# Shaping a minibinder against a DUF6378 domain-containing protein

The target is a DUF6378 domain-containing protein, with this sequence: MNRKQILNEAEKCVCQDREQQYGAPENSFGAIASLWNSYIESYDMKLVSKDGIVCTLDAHDVGIMMCLFKVARIAGGQTKADNYIDLAGYAACAGEIACKGE

We start from an 86-residue minibinder: NVFSGFSKEQKKDLKEIHKLMKEMFKALEDGNYEEAEKIAKKALKKAEKIQKKHKDDGDSAELLEQLLIFVEIIVFLVMIIARKNQ

Predicted complex (target, then binder):
Amino acid sequence: MNRKQILNEAEKCVCQDREQQYGAPENSFGAIASLWNSYIESYDMKLVSKDGIVCTLDAHDVGIMMCLFKVARIAGGQTKADNYIDLAGYAACAGEIACKGE
Amino acid sequence: NVFSGFSKEQKKDLKEIHKLMKEMFKALEDGNYEEAEKIAKKALKKAEKIQKKHKDDGDSAELLEQLLIFVEIIVFLVMIIARKNQ
């Protein structure tokens, strides 16, 4: 599979399949962020900045963390095309959230 | 209650993962990095097994999948920290 095929598959996944099922990424990732924040809170865990401020995850954080997850799988030897397709898709979704209004 | 939508078996499996994660964080806090990495590998393997077990398990399967992905991300980060401190 070449780079054009990987990008085409990522576009299909995020623009056709995911958009039809879940809508825009900021909505579905926002719901995931709420779930992950609830998990942290319910088990007496806190996410804190280096300044000691308690933080919450947002939709953009979910997109970035999914990118990190796919990179970790690839670095661990899982070099199947699906991992790269997913990485490209999550990066596009995170980028749309961060660069909204550009 | 985070677990209200999960089956009895899903709740049992999540409690087992939570216990492993608590033990992992305790080892990390104590500076027992080799032990923390050992527990992290166990938690990762357990999370993957639970994911496969419940993949098609009713309306809550997708919610459980998202929780276990988060667990796997946390575990990967702890393994990196533990390896760097050995």

The site we will look at is mostly helical. One stretch of the target presents I32, L35, W36, S38, Y39, I40, S42 and Y43, and another presents M65, M66, L68, F69, V71, A72 and A75. Loops add M45, L57 and Q78. Every structure and outcome here comes from computation, and nothing has been measured.

Each candidate is made from the best design so far, which we will call the working design, and is compared with it. At the outset, the prediction cannot place the binder on the target with any confidence.

## Helix 3 and other parts of the binder

Our first candidate, E62N/I69L, is inferior by the score. Both edits lie in the binder's helix 3, where one replaces a negative charge with a neutral amide and the other moves the branch point of a hydrophobic side chain. Neither version has a reliable placement on the target, so we have no contacts to explain the decline.

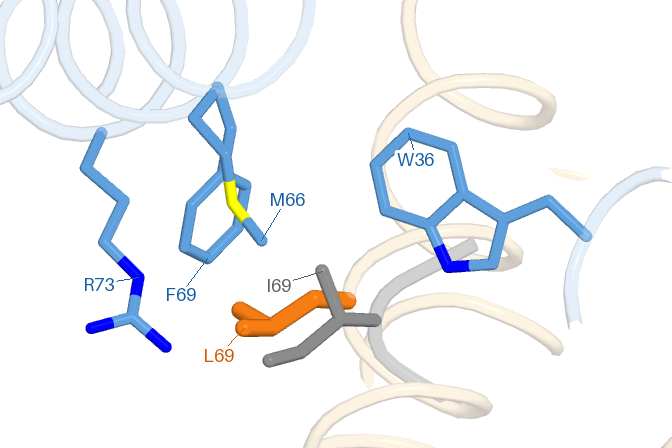
The binder's I69L edit is shown with target W36, M66, F69 and R73, with the old side chain in gray, the new one in orange and target residues in blue. Here and below, any dashes link polar atoms that lie close in one sampled model; only those that persist from model to model count as bonds in the text.

Next comes F70Y, which underperforms in silico. The edit adds a hydroxyl to an aromatic ring on helix 3. Because it comes alone, we can infer that the hydroxyl is unwelcome here, though with the complex still undefined we cannot say what it meets.

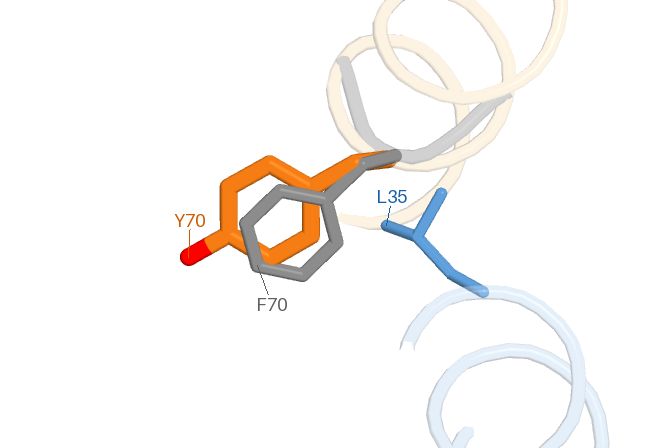
F70Y is shown with target L35, with the old binder laid onto the new pose.

With F3T/E62M, the score is essentially unchanged. The binder's N-terminal loop trades a ring for a small polar side chain, while helix 3 trades a charge for a flexible hydrophobic one. The binder still finds no convincing position, and we cannot tell whether both edits are neutral or cancel out. Neither is kept.

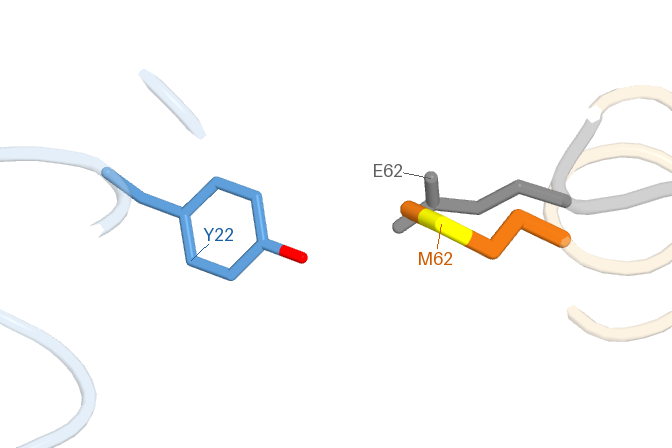
E62M is shown with target Y22.

L63N/F70W is predicted to weaken binding. On helix 3, a leucine becomes a polar residue that is generally less comfortable in helices, and a phenyl ring becomes the bulkier indole. Either could be costly, but there is no trustworthy interface to help us choose.

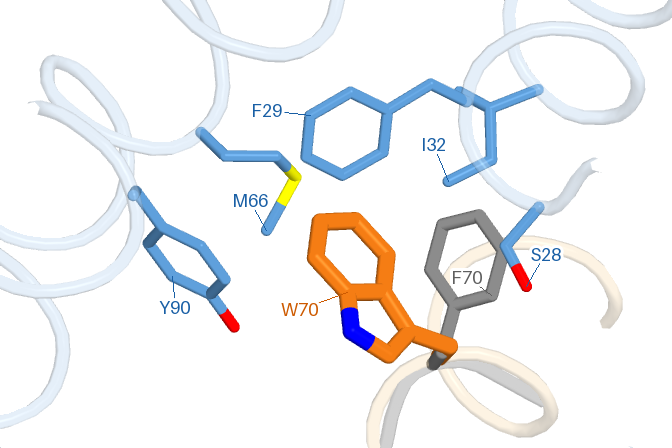
F70W appears with target S28, F29, I32, M66 and Y90, with the old binder superimposed on the new pose.

F25M comes out about level with the working design. This helix 1 position stays hydrophobic while losing its ring, and the binder's placement remains unresolved. We leave the edit behind.

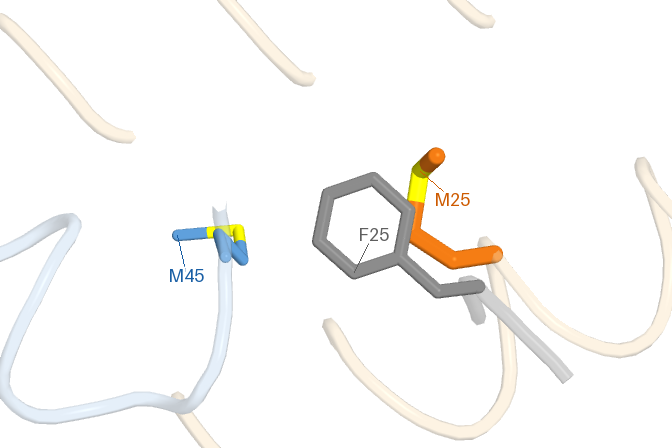
F25M is shown with target M45.

E62I/I69L is predicted to diminish binding. Position 62 now receives a branched hydrophobic residue, and again there are no dependable contacts to read. Both candidates containing I69L do worse, which casts suspicion on that leucine, but each also changes position 62. The starting sequence remains our working design.

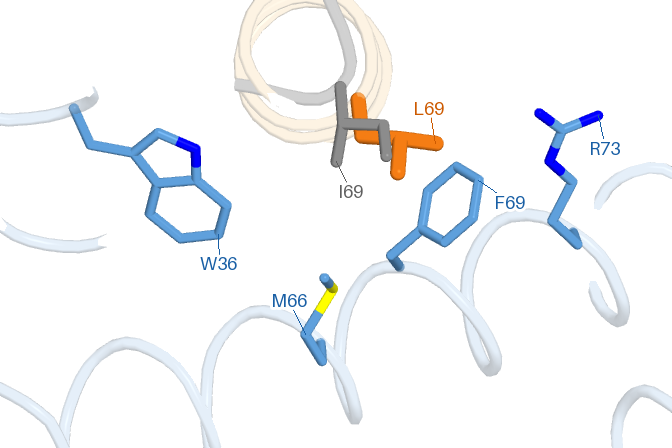
I69L is shown with target W36, M66, F69 and R73.

Now take E72M/V78L, which is predicted to stabilize the complex. For the first time, the binder has a well-defined position on the target. Its M72, on helix 3, rests against target F69, while L78, farther along that helix, makes no consistent contact with the target.

Methionine suits an aromatic neighbor because it is flexible and largely nonpolar, whereas glutamate is costly to pull out of water. That makes E72M the tempting explanation, but leucine also favors helices more than valine does and could help the binder's own fold. We carry both edits forward.

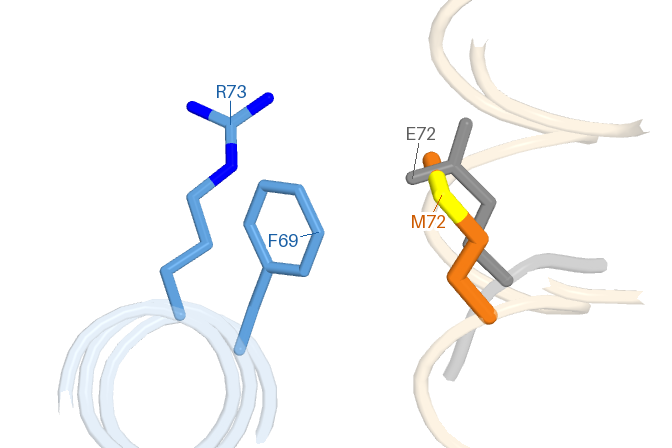
E72M is shown with target F69 and R73.

## The N-terminal loop and helix 1, around target Y39 and Y43

F3E/F76V proves inferior by the score. In the working design, the binder's F3 lies against target Y39 and S42, and its F76, on helix 3, covers target A72. With a charge in place of one ring and a short side chain in place of the other, the placement becomes uncertain again. Lost hydrophobic coverage is a plausible cause, though we cannot divide it between the edits. Both phenylalanines stay.

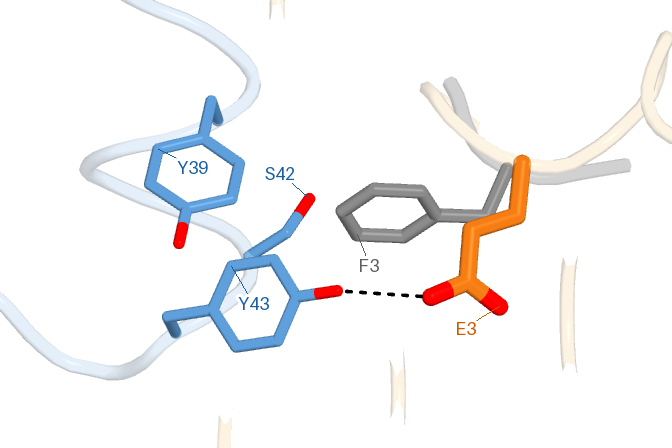
F3E is shown with target Y39, S42 and Y43.

The single edit L14M is predicted to strengthen binding. Leucine at this helix 1 position has no persistent contact with the target, while methionine just grazes target Y39 and Y43. Its longer, unbranched chain may reach rings that leucine cannot, although so light a touch may not be the whole explanation. M14 joins the working design.

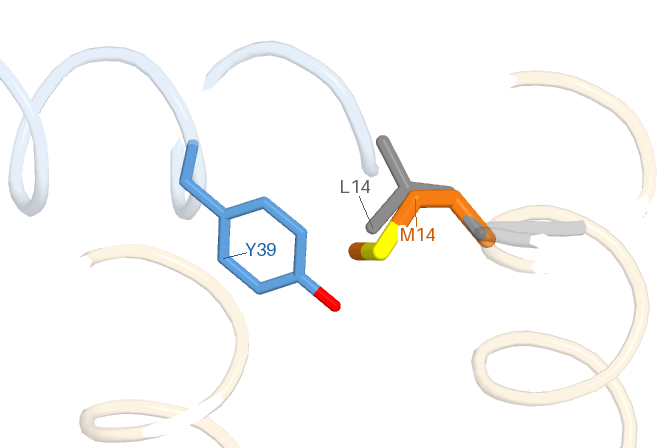
L14M is shown with target Y39.

H18Y underperforms in silico by a wide margin. The binder's H18, one turn along helix 1, sits against target Y43, and with tyrosine in its place the complex is no longer reliably defined. Both side chains are aromatic, so a ring alone is evidently not enough. Perhaps tyrosine is too long for the space, or cannot reproduce the polar interactions of histidine. We keep H18.

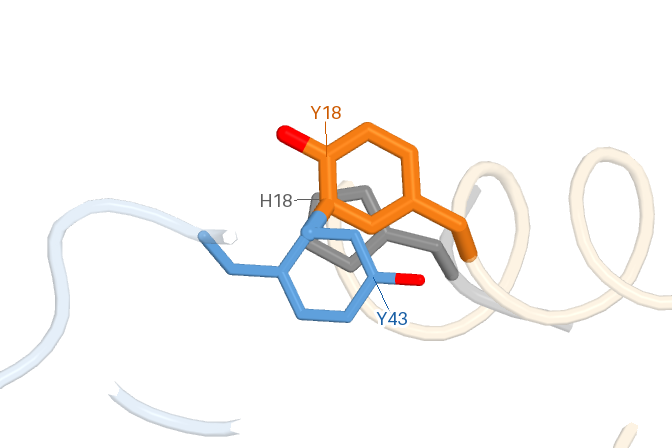
H18Y is shown with target Y43.

M21F/I80V is predicted to boost binding. On helix 1, the binder's M21 only brushes target Y39, whereas F21 settles against target M45, a familiar pairing of an aromatic ring with a sulfur-containing side chain. The binder's H18 also gains a hydrogen bond to target Y39 and a contact with target M45.

Position 80, on helix 3, has no lasting target contact before or after. The pattern suggests that phenylalanine helps seat helix 1, but an indirect contribution from V80 remains possible. Both edits go into the working design.

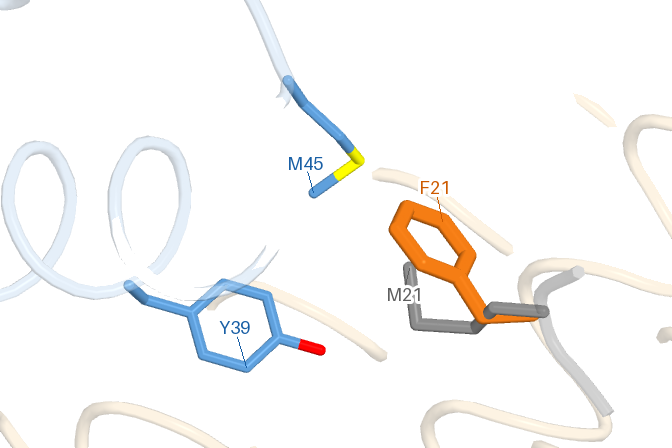
M21F is shown with target Y39 and M45.

For V2T, the prediction is a sharp weakening of binding. In the binder's loop, V2 leans on target S38, while threonine, of nearly the same shape, forms a hydrogen bond to that residue's backbone. Elsewhere, however, binder F3 loses target Y39, binder H18 loses target M45, and binder F76 loses target A75.

One reading is that satisfying the new hydroxyl shifts the binder at the expense of packing far from the edit. A new hydrogen bond has to be weighed against the whole interface, and here we retain valine.

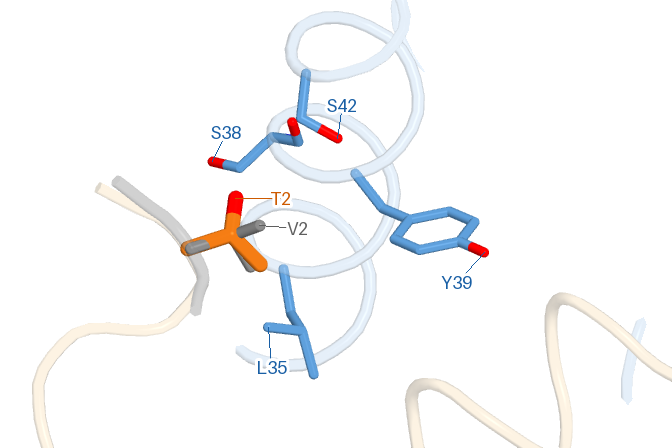
V2T is shown with target L35, S38, Y39 and S42.

## Helix 3, opposite target M65 through F69

K15H/I73V outperforms the working design in silico. On helix 1, position 15 makes only glancing contact with target Y43, as either lysine or histidine. On helix 3, I73 meets target M65 and F69, and the smaller V73 keeps both while adding target L68. In the binder's loop, V2 takes over from F3 in contacting target Y39.

A shorter side chain can touch more of the target if it lets its helix settle differently, and that may be happening here. Still, removing the lysine's charge could also matter, and the edits are not tested apart. Both are carried forward.

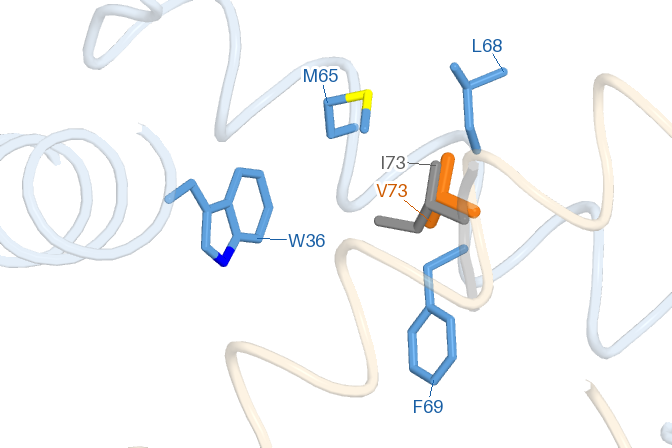
I73V is shown with target W36, M65, L68 and F69.

N1S/I69Y is far inferior by the score. The binder's first residue has no steady partner on the target in either form. At position 69, tyrosine lies against target M66 and F69, just as isoleucine does. The differences appear along helix 3, where binder Q66 loses target L35, binder V73 loses target L68, and binder F76 loses target A75. This looks like a displaced helix, and neither edit is kept.

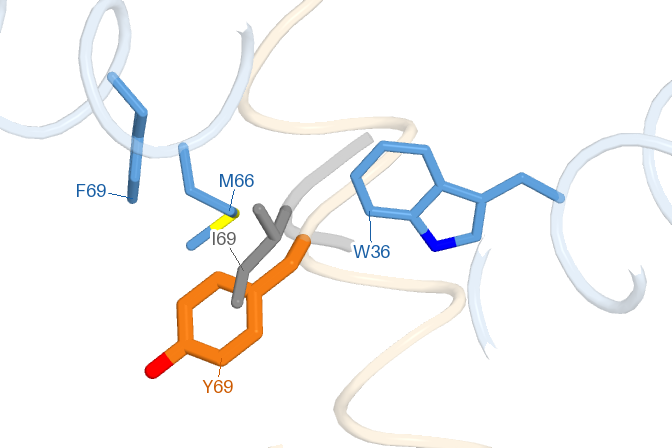
I69Y is shown with target W36, M66 and F69.

F3L/I69Y is predicted to destabilize the complex severely. The binder's F3 rests on target Y43, which leucine only skims. Next door, binder V2 gains packing and a hydrogen bond from its backbone to target S42. Y69 again holds on to target M66 and F69, but the same helix 3 contacts with target L35, L68 and A75 disappear. The gains in the loop apparently cannot compensate, so the working design stands.

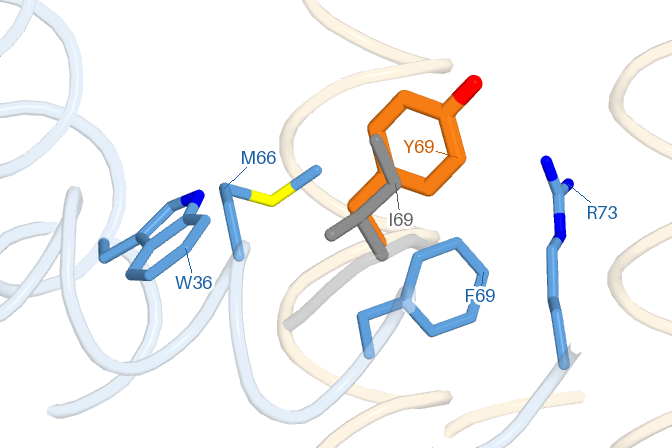
I69Y appears with target W36, M66, F69 and R73.

F3I/I69T also underperforms heavily in silico. It removes the binder's ring that meets target Y43, and puts a smaller, polar side chain where I69 meets target M66 and F69. The binder can no longer be placed with confidence. A hydroxyl is probably a poor match for those nonpolar neighbors, although the loop edit may share the blame. We discard both.

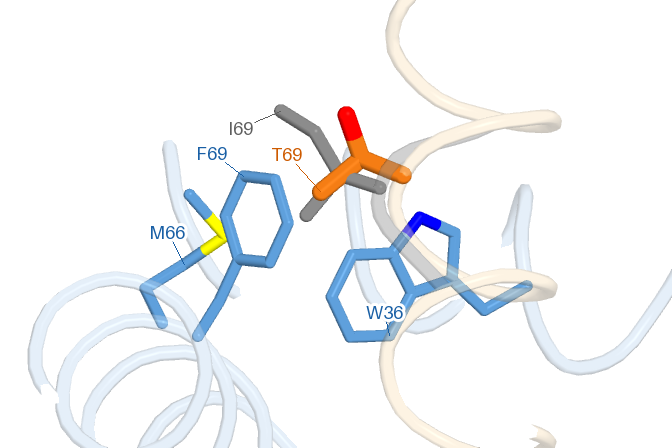
I69T is shown with target W36, M66 and F69.

With L63M/F70M, binding is predicted to diminish greatly. In the working design, binder L63 touches target L35, and binder F70 nestles among target W36, Y39, I40, L57 and M65. With methionine at both positions, no reliable arrangement emerges. The new residues are still hydrophobic, so shape is the likelier issue: a flexible chain may not fill that pocket as a flat ring does. We cannot exclude a cost from L63M, and neither edit is kept.

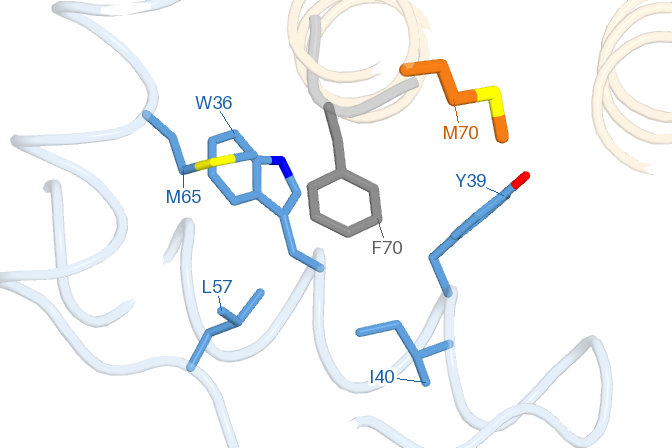
F70M is shown with target W36, Y39, I40, L57 and M65, with the variant laid onto the earlier design's pose.

I69Y on its own is predicted to weaken binding drastically, and we set it aside. Tyrosine preserves the contacts with target M66 and F69, yet binder Q66, V73 and F76 again let go of target L35, L68 and A75, respectively. This edit is therefore sufficient to produce the losses seen in both paired candidates. Its bulk probably props helix 3 out of position, even while its own contacts look intact.

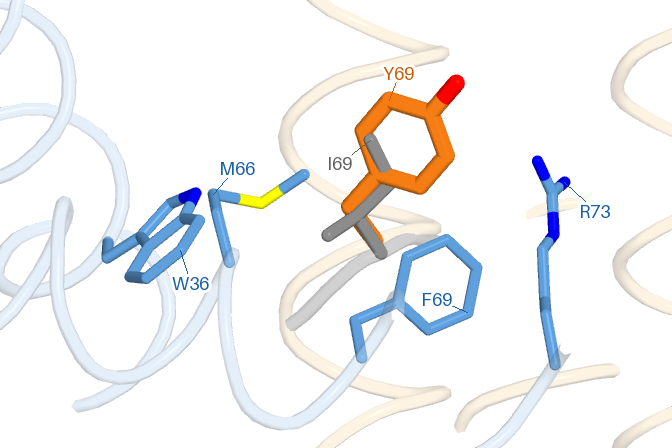
I69Y is shown with target W36, M66, F69 and R73.

## The interface as a whole

The best design overall is L14M/K15H/M21F/E72M/I73V/V78L/I80V. It is far superior to the starting design by the score, and its interface is predicted with confidence.

Here is its sequence: NVFSGFSKEQKKDMHEIHKLFKEMFKALEDGNYEEAEKIAKKALKKAEKIQKKHKDDGDSAELLEQLLIFVMVIVFLLMVIARKNQ

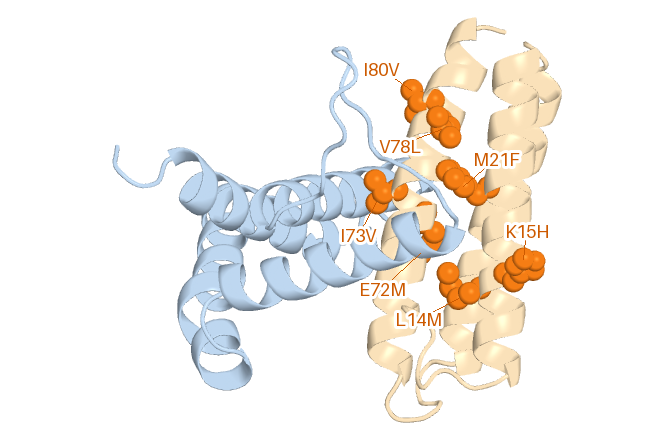
The whole final complex is shown with the target in pale blue, the binder in pale orange and the side chains that differ from the start as orange spheres.

So what does this target want? The predictions favor a closely fitted, largely hydrophobic face on helix 3. At its center, binder F70 occupies the pocket formed by target W36, Y39, I40, L57 and M65. Binder I69, M72 and V73 gather around target F69, where nonpolar side chains of moderate size do well. Toward one end, binder L63, Q66, L67 and V71 cover target I32, L35 and Y39 between them, with the backbone of Q66 hydrogen bonding to target W36. Toward the other, binder I74 meets target M65, F76 covers target A72 and A75, and L77 meets target L68.

Beside that helix, the predictions favor a second patch built from helix 1 and the N-terminal loop. Here the binder offers a flexible M14 to target Y39 and an aromatic F21 to target M45, while its compact H18 hydrogen bonds to target Y39 and touches Y43 and M45. In the loop, nonpolar V2 lies against target S38 and Y39, and aromatic F3 against target Y43.

The clearest things to avoid, each shown by a single edit, are tyrosine at binder position 18 or 69 and threonine at position 2. Every candidate that replaces I69 or F70 does worse, though most carry a second edit. Above all, the predictions favor side chains that let both helices and the loop rest on the target together, and they penalize a local gain that costs packing across the interface.